Designing a minibinder for an unannotated Actinomycetes protein

The target is an unannotated protein from an Actinomycetes bacterium, and the sequence used here may be a single domain of it: MGNVYGPRQRSEDGVVAAFVDALSHGRAPIVHGNGKQTRDFVYIDDVIDALARSLDRAGGLVINVGTGTATSIADLWAIMAGAAAPVPRTSASRPNDIARIALSPVRARIQLGWSPFTTLEKGLATLR

The site centres on a helix with exposed hydrophobic side chains and a few acidic ones, flanked by the loop that follows it and by a stretch near the target's N-terminus. The starting binder has 72 residues and lays two helices against this surface: DDRILRRLNDEEMDRMMKREIKQLGKMIKFLEQALENMDPQHADRTRKVLKRVKKRKERVERILKIRRERRA

A model of the two together, with the target as the first chain:
Amino acid sequence: MGNVYGPRQRSEDGVVAAFVDALSHGRAPIVHGNGKQTRDFVYIDDVIDALARSLDRAGGLVINVGTGTATSIADLWAIMAGAAAPVPRTSASRPNDIARIALSPVRARIQLGWSPFTTLEKGLATLR
Amino acid sequence: DDRILRRLNDEEMDRMMKREIKQLGKMIKFLEQALENMDPQHADRTRKVLKRVKKRKERVERILKIRRERRA
Repeated sequence: MGNVYGPRQRSEDGVVAAFVDALSHGRAPIVHGNGKQTRDFVYIDDVIDALARSLDRAGGLVINVGTGTATSIADLWAIMAGAAAPVPRTSASRPNDIARIALSPVRARIQLGWSPFTTLEKGLATLR
Repeated sequence: DDRILRRLNDEEMDRMMKREIKQLGKMIKFLEQALENMDPQHADRTRKVLKRVKKRKERVERILKIRRERRA
């Protein structure tokens, strides 16, 4: 599955939750490396929907759930914080940090009739 | 030889069932973690999906056990 995000996640649960925490406290977040690494952010309700549909079919389970969109960590912050946002603080790249993650939704679409119905902008708005 | 082909097919089916059990376990862990952080008002669908995943895992485990016992 991609990087799942949703309401009421704790800051240690992932970068989206950490950025929500930084915004709520008026702080600049910490970004490891240059922030150009990308992830596939998929809204939690869409993931749960994919799991439900997978259970309804007779074949094997579909577990590779994502949007197919690569969003950089820097762009994620810009989307969440807007134009007046503080510049993130940088720290060293983490060992073995994956530079790019995007998971094609094609298998889930074909096998389940599923798509990532929640846009990143709409999904992030629910966290406010 | 039909016996050899049947044995290979049985082994393949068992491997598929073991993979499904593992994936269902991963789904259970994900859903339980999601529920910890969910607004109770928003959690009903997630609880229903979790119950269904658990039931399916138990059923697949039982079938696999029976299949292996019949060949022992």

All the structures and outcomes described here are a model's predictions, and none comes from an experiment. Each mutant is made from the running best, initially the starting design, and compared with it. Swaps always refer to binder residues.

What does L24R/F30Y/D39E do to the starting design? By the model, this mutant is far less likely to bind, and it is dropped. On the binder's first helix, L24 rests against target L61, and F30 sits among target V4, I44, V47, I48 and L51. Binder D39, in a loop, has no lasting contact. The mutant cannot be placed reliably on the target. Bringing a charge and a hydroxyl into hydrophobic contacts is a plausible cause, but the swaps cannot be judged separately.

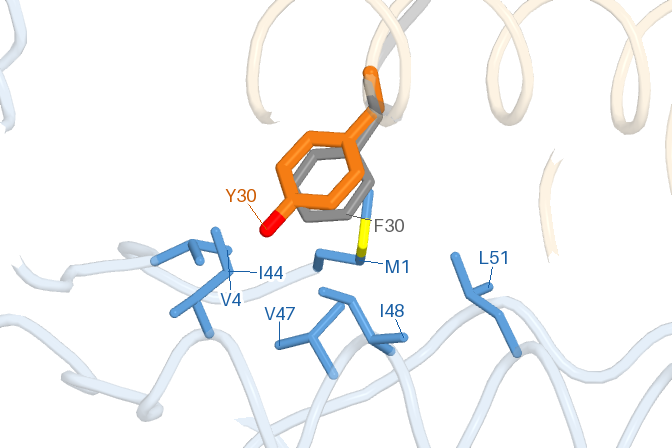
F30Y laid onto the earlier pose near target V4, I44, V47, I48 and L51, with the old side chain gray, the new one orange and target residues blue. These views use one predicted model apiece and draw its polar contacts as dashes; the discussion ignores those that don't recur across predictions.

How does E58A fare? The predicted chance of binding is about the same, so the starting design remains the running best. Position 58 is on the binder's second helix, and neither glutamate nor alanine there keeps in touch with the target, which fits the neutral result.

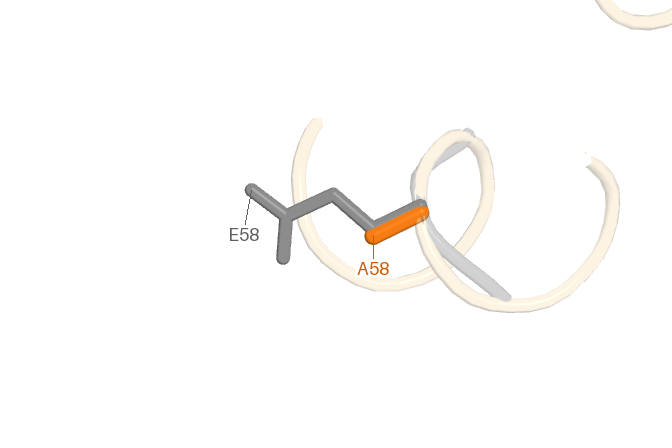
E58A, with no target residue near enough to draw.

What about F30L/N37Y/V49F? Binding becomes much less likely in the model, and the swaps are discarded. They remove the F30 ring from its hydrophobic patch, replace an asparagine that has a backbone hydrogen bond with target R8, and put a large ring where valine met target A52. No dependable pose emerges, so lost packing and crowding are only possible explanations.

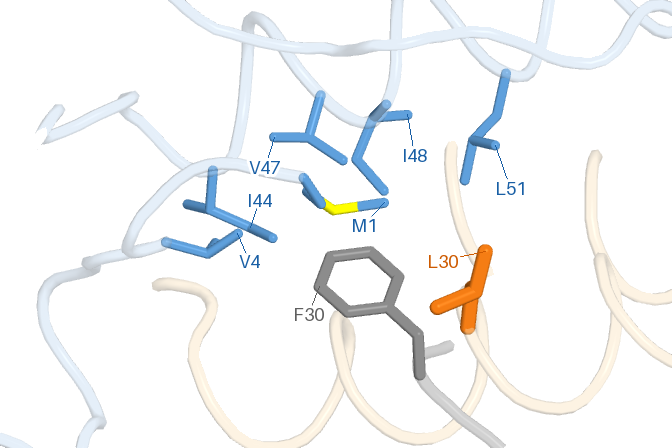
F30L beside target V4, I44, V47, I48 and L51.

What happens with E20N/F30I? The model finds this mutant less likely to bind, and it is set aside. Binder position 20 only grazes the target, at L61 before and I63 after. Isoleucine at 30 still meets target V4 and I44, but no longer V47, I48 or L51. Elsewhere, binder M27 trades target L61 for M1 and binder L31 gains target I48, while binder V53 and R56 lose contacts. A short, branched side chain probably cannot span the patch as the ring does, though E20N may contribute.

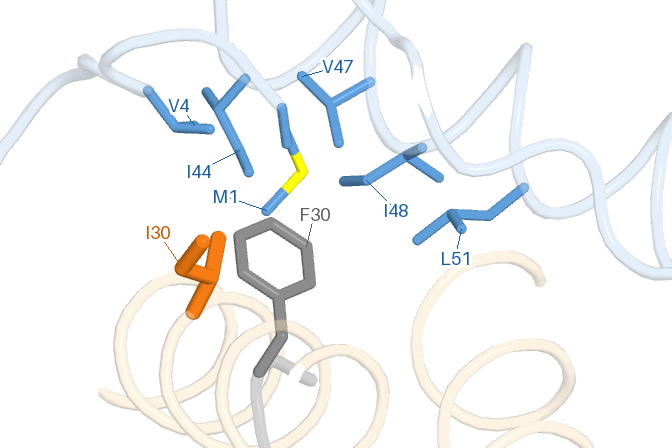
F30I beside target V4, I44, V47, I48 and L51.

How does the second helix respond to V49T/V53E/R56L? The mutant is predicted to be less likely to bind and is not kept. Binder V49 and V53 lie against target A52 and L55 respectively, while binder R56 touches target L61 and hydrogen-bonds to the backbone of target G59. The new contacts are unknown because the placement is uncertain. Two nonpolar side chains become polar and a hydrogen-bond donor disappears, and any of these changes could be responsible.

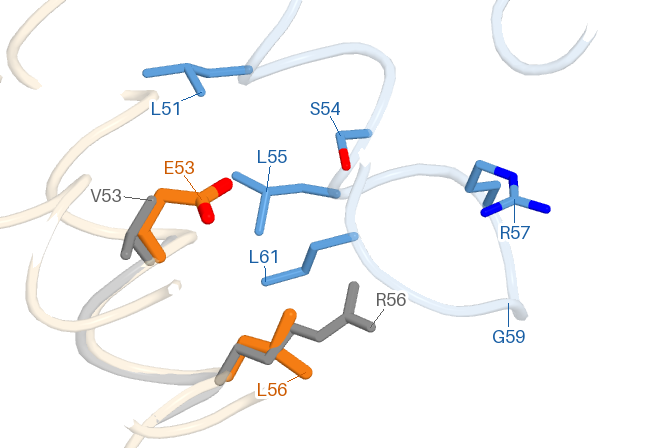
R56L and V53E laid onto the earlier pose near target L55, R57, G59 and L61.

What comes of E20T/V49A/R52T? The modelled likelihood of binding falls sharply, leaving the starting design in place. Binder E20 only brushes target L61, but binder V49 covers target A52, and binder R52 both lies along target L55 and forms a salt bridge with target D56. The mutant has no trustworthy pose. Its shorter side chains at 49 and 52 may fail to reach their partners.

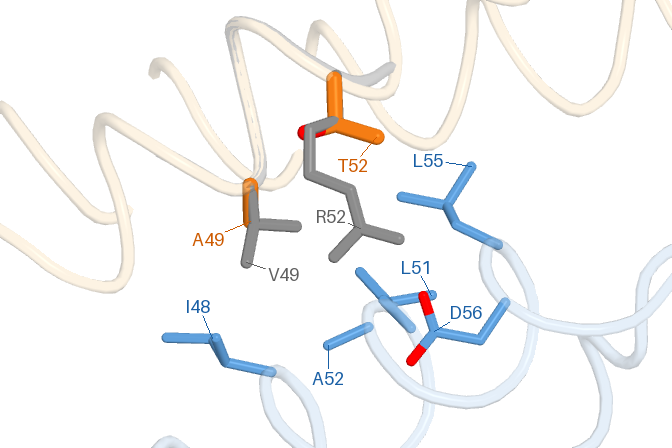
R52T and V49A laid onto the earlier pose near target A52, L55 and D56.

What is the effect of R45N? By the model, the mutant is about as likely to bind as before, and the running best keeps its arginine. Binder R45 leans on target D49 and forms a salt bridge with it, whereas asparagine just skims target I48. That bridge seems to add little, as is common for charge pairs exposed to water.

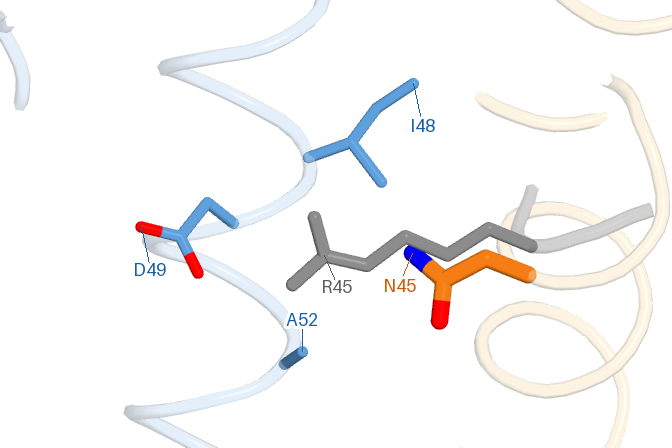
R45N beside target I48, D49 and A52.

Where does N37W lead? This mutant is more likely to bind, by the model, and becomes the running best. At the end of the binder's first helix, asparagine contacted only target R8. Tryptophan spreads across target G6, P7, R8 and Q9 and reaches I44. Binder M38 also gains target I44, and binder R45 gains target I48. The broad indole ring appears to extend the interface by linking the target's N-terminal loop to its hydrophobic helix.

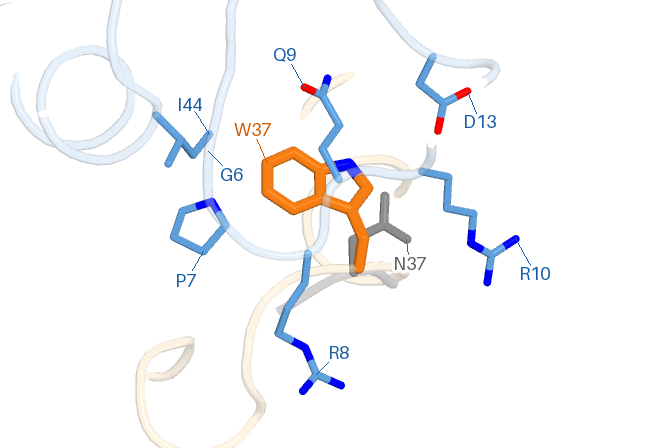
N37W beside target G6, P7, R8, Q9 and I44.

What if the next swap is W37I? Binding is predicted to be less likely, so tryptophan stays. Isoleucine retains target Q9 and I44, and its backbone hydrogen-bonds to that of target R8, but it gives up target G6 and P7. New contacts from binder A34 to target I44 and binder P40 to target R8 apparently do not make up for the ring.

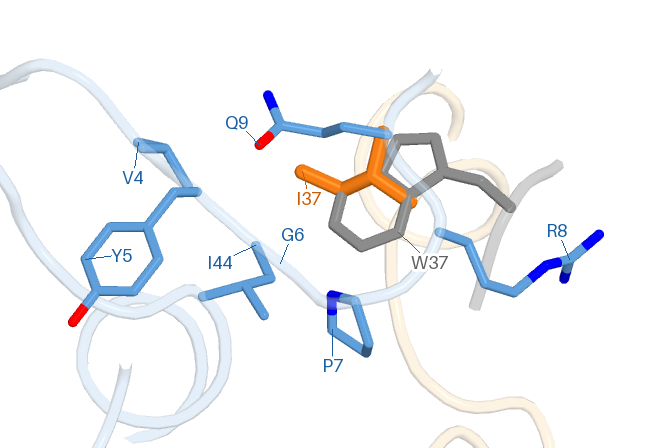
W37I beside target G6, P7, R8, Q9 and I44.

How does W37F/R56E compare? The model makes it far less likely to bind, and neither swap is carried forward. No reliable complex is predicted. Phenylalanine offers less surface than tryptophan to the target's N-terminal loop, and a glutamate side chain cannot donate arginine's hydrogen bond to target G59. Either loss, or both, may matter.

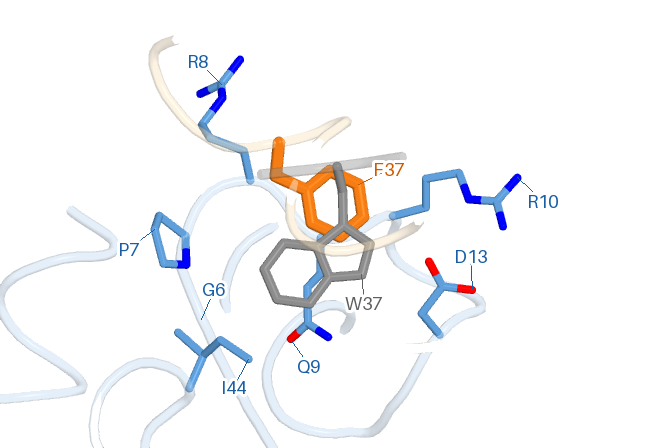
W37F beside target G6, P7, R8, Q9 and I44.

And E20D/W37Y? This pair lowers the predicted chance of binding, and the running best stands. Binder position 20 touches target L61 with either acid. Tyrosine, however, settles against target Q9, R10 and D13, leaving G6, P7, R8 and I44. That move is the likelier cause and suggests that being aromatic is not enough here, although the swap is not tested alone.

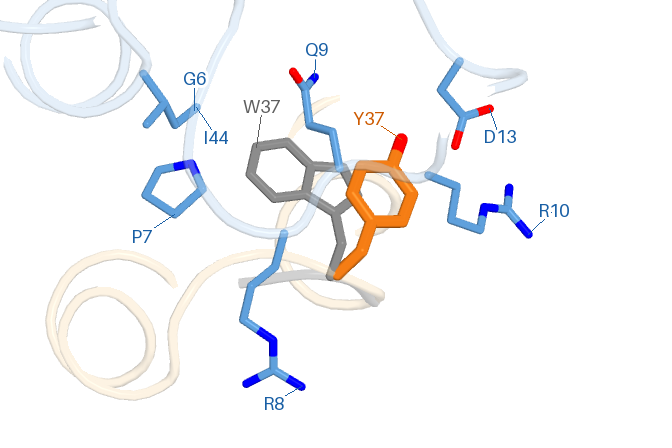
W37Y beside target G6 through R10, D13 and I44.

What does R52F do? It leaves the design much less likely to bind in the model and is rejected. Arginine offers a hydrocarbon stem to target L55 and a charged tip to target D56, and with phenylalanine the binder finds no convincing placement. This single swap shows that the position matters, probably because a rigid, uncharged ring cannot fill both roles.

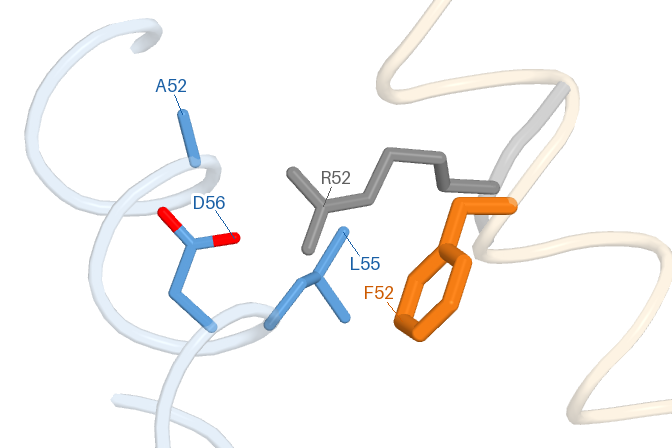
R52F beside target A52, L55 and D56.

What follows from F30M/R52V? The computed chance of binding drops steeply, and the mutant is dropped. Methionine keeps target V4, I44 and V47 but loses M1 and L51. Valine keeps target L55 but has no salt bridge to D56. The whole binder shifts: despite some new contacts, its L24 leaves target L61 and its W37 leaves target G6 and I44. Weakening a contact point on each helix may be what lets it slide.

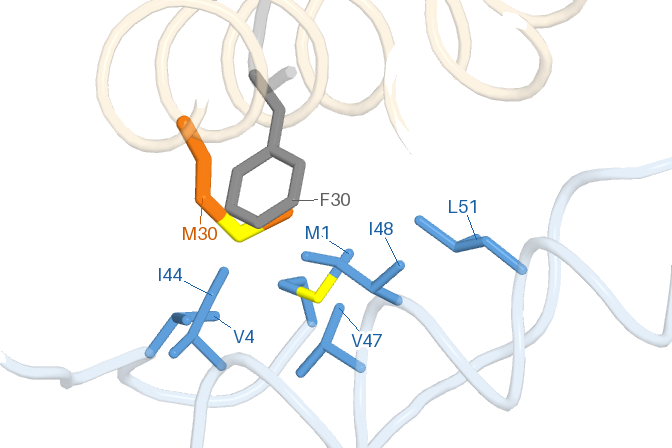
F30M beside target M1, V4, I44, V47 and L51.

How does Q23E/H42R/T46A turn out? The model judges it more likely to bind, and all three swaps join N37W in the running best. In the binder's loop, H42 had no stable partner, whereas R42 forms a salt bridge with target D45. Binder positions 23 and 46 keep their contacts with target I63 and I48 respectively. The new charge pair is the most visible difference, but no single swap can be given the credit.

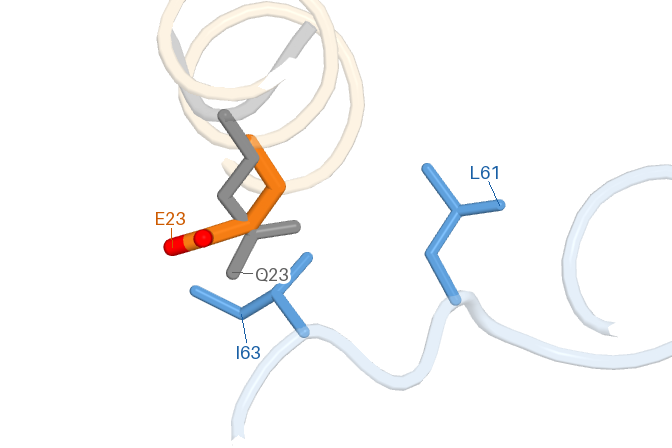
Q23E beside target L61 and I63.

What about V53A/V60T? Binding becomes more likely by the model, making this mutant the running best. Alanine at 53 touches target L55 as valine did, and binder position 60 has no steady contact either way. Binder K26 gains target I63 and binder M27 gains target L55, while binder R56 leaves target L61 and gains a hydrogen bond to the backbone of target R57. A smaller residue at 53 may let the helices settle differently, though the contacts do not establish which swap helps.

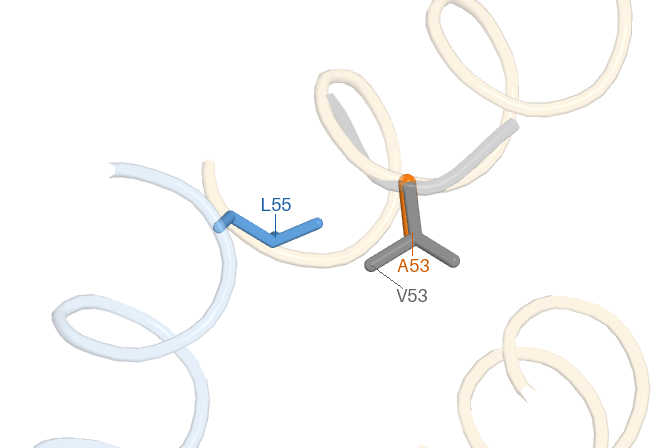
V53A beside target L55.

What happens with K26E? The predicted likelihood of binding hardly moves, and lysine is retained. Both side chains rest on target I63, which suggests that this contact uses their hydrocarbon stems and depends little on charge.

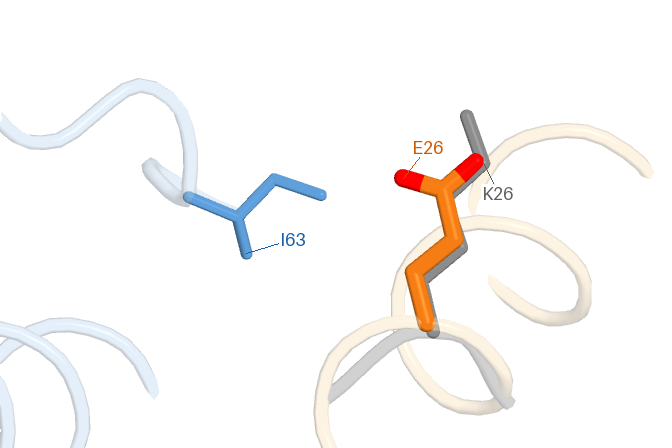
K26E beside target I63.

The best design overall carries Q23E/N37W/H42R/T46A/V53A/V60T. By the model it is far more likely to bind than the start, and its interface is predicted with confidence: DDRILRRLNDEEMDRMMKREIKELGKMIKFLEQALEWMDPQRADRARKVLKRAKKRKERTERILKIRRERRA

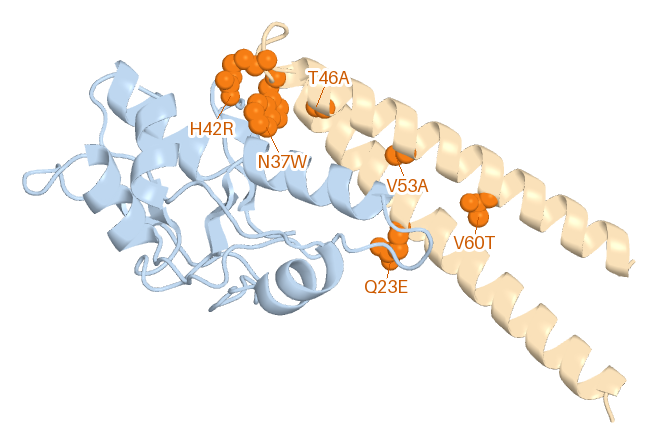
The final complex, with the target pale blue, the binder pale orange and the side chains that differ from the start as orange spheres.

What, then, does this target want from a binder? The predictions favor a hydrophobic centre, with binder F30 against target V4, I44, V47 and L51, supported by binder L24, M27 and L31. At one edge they favor tryptophan at 37, covering target G6 through Q9 and I44. Along the second helix they favor a small nonpolar residue at 53, arginine at 52 for target L55 and D56, and probably arginine at 56 for hydrogen bonds to the target backbone. E23, R42, A46, A53 and T60 are supported only in groups, and the R42 salt bridge is not among the final contacts. Binder positions 26, 45 and 58 tolerate the swaps tried.

The predictions argue against replacing binder R52 or shrinking W37. They also disfavor replacing F30 or putting charges at binder positions 24 and 53, although those warnings come only from mutants with several swaps.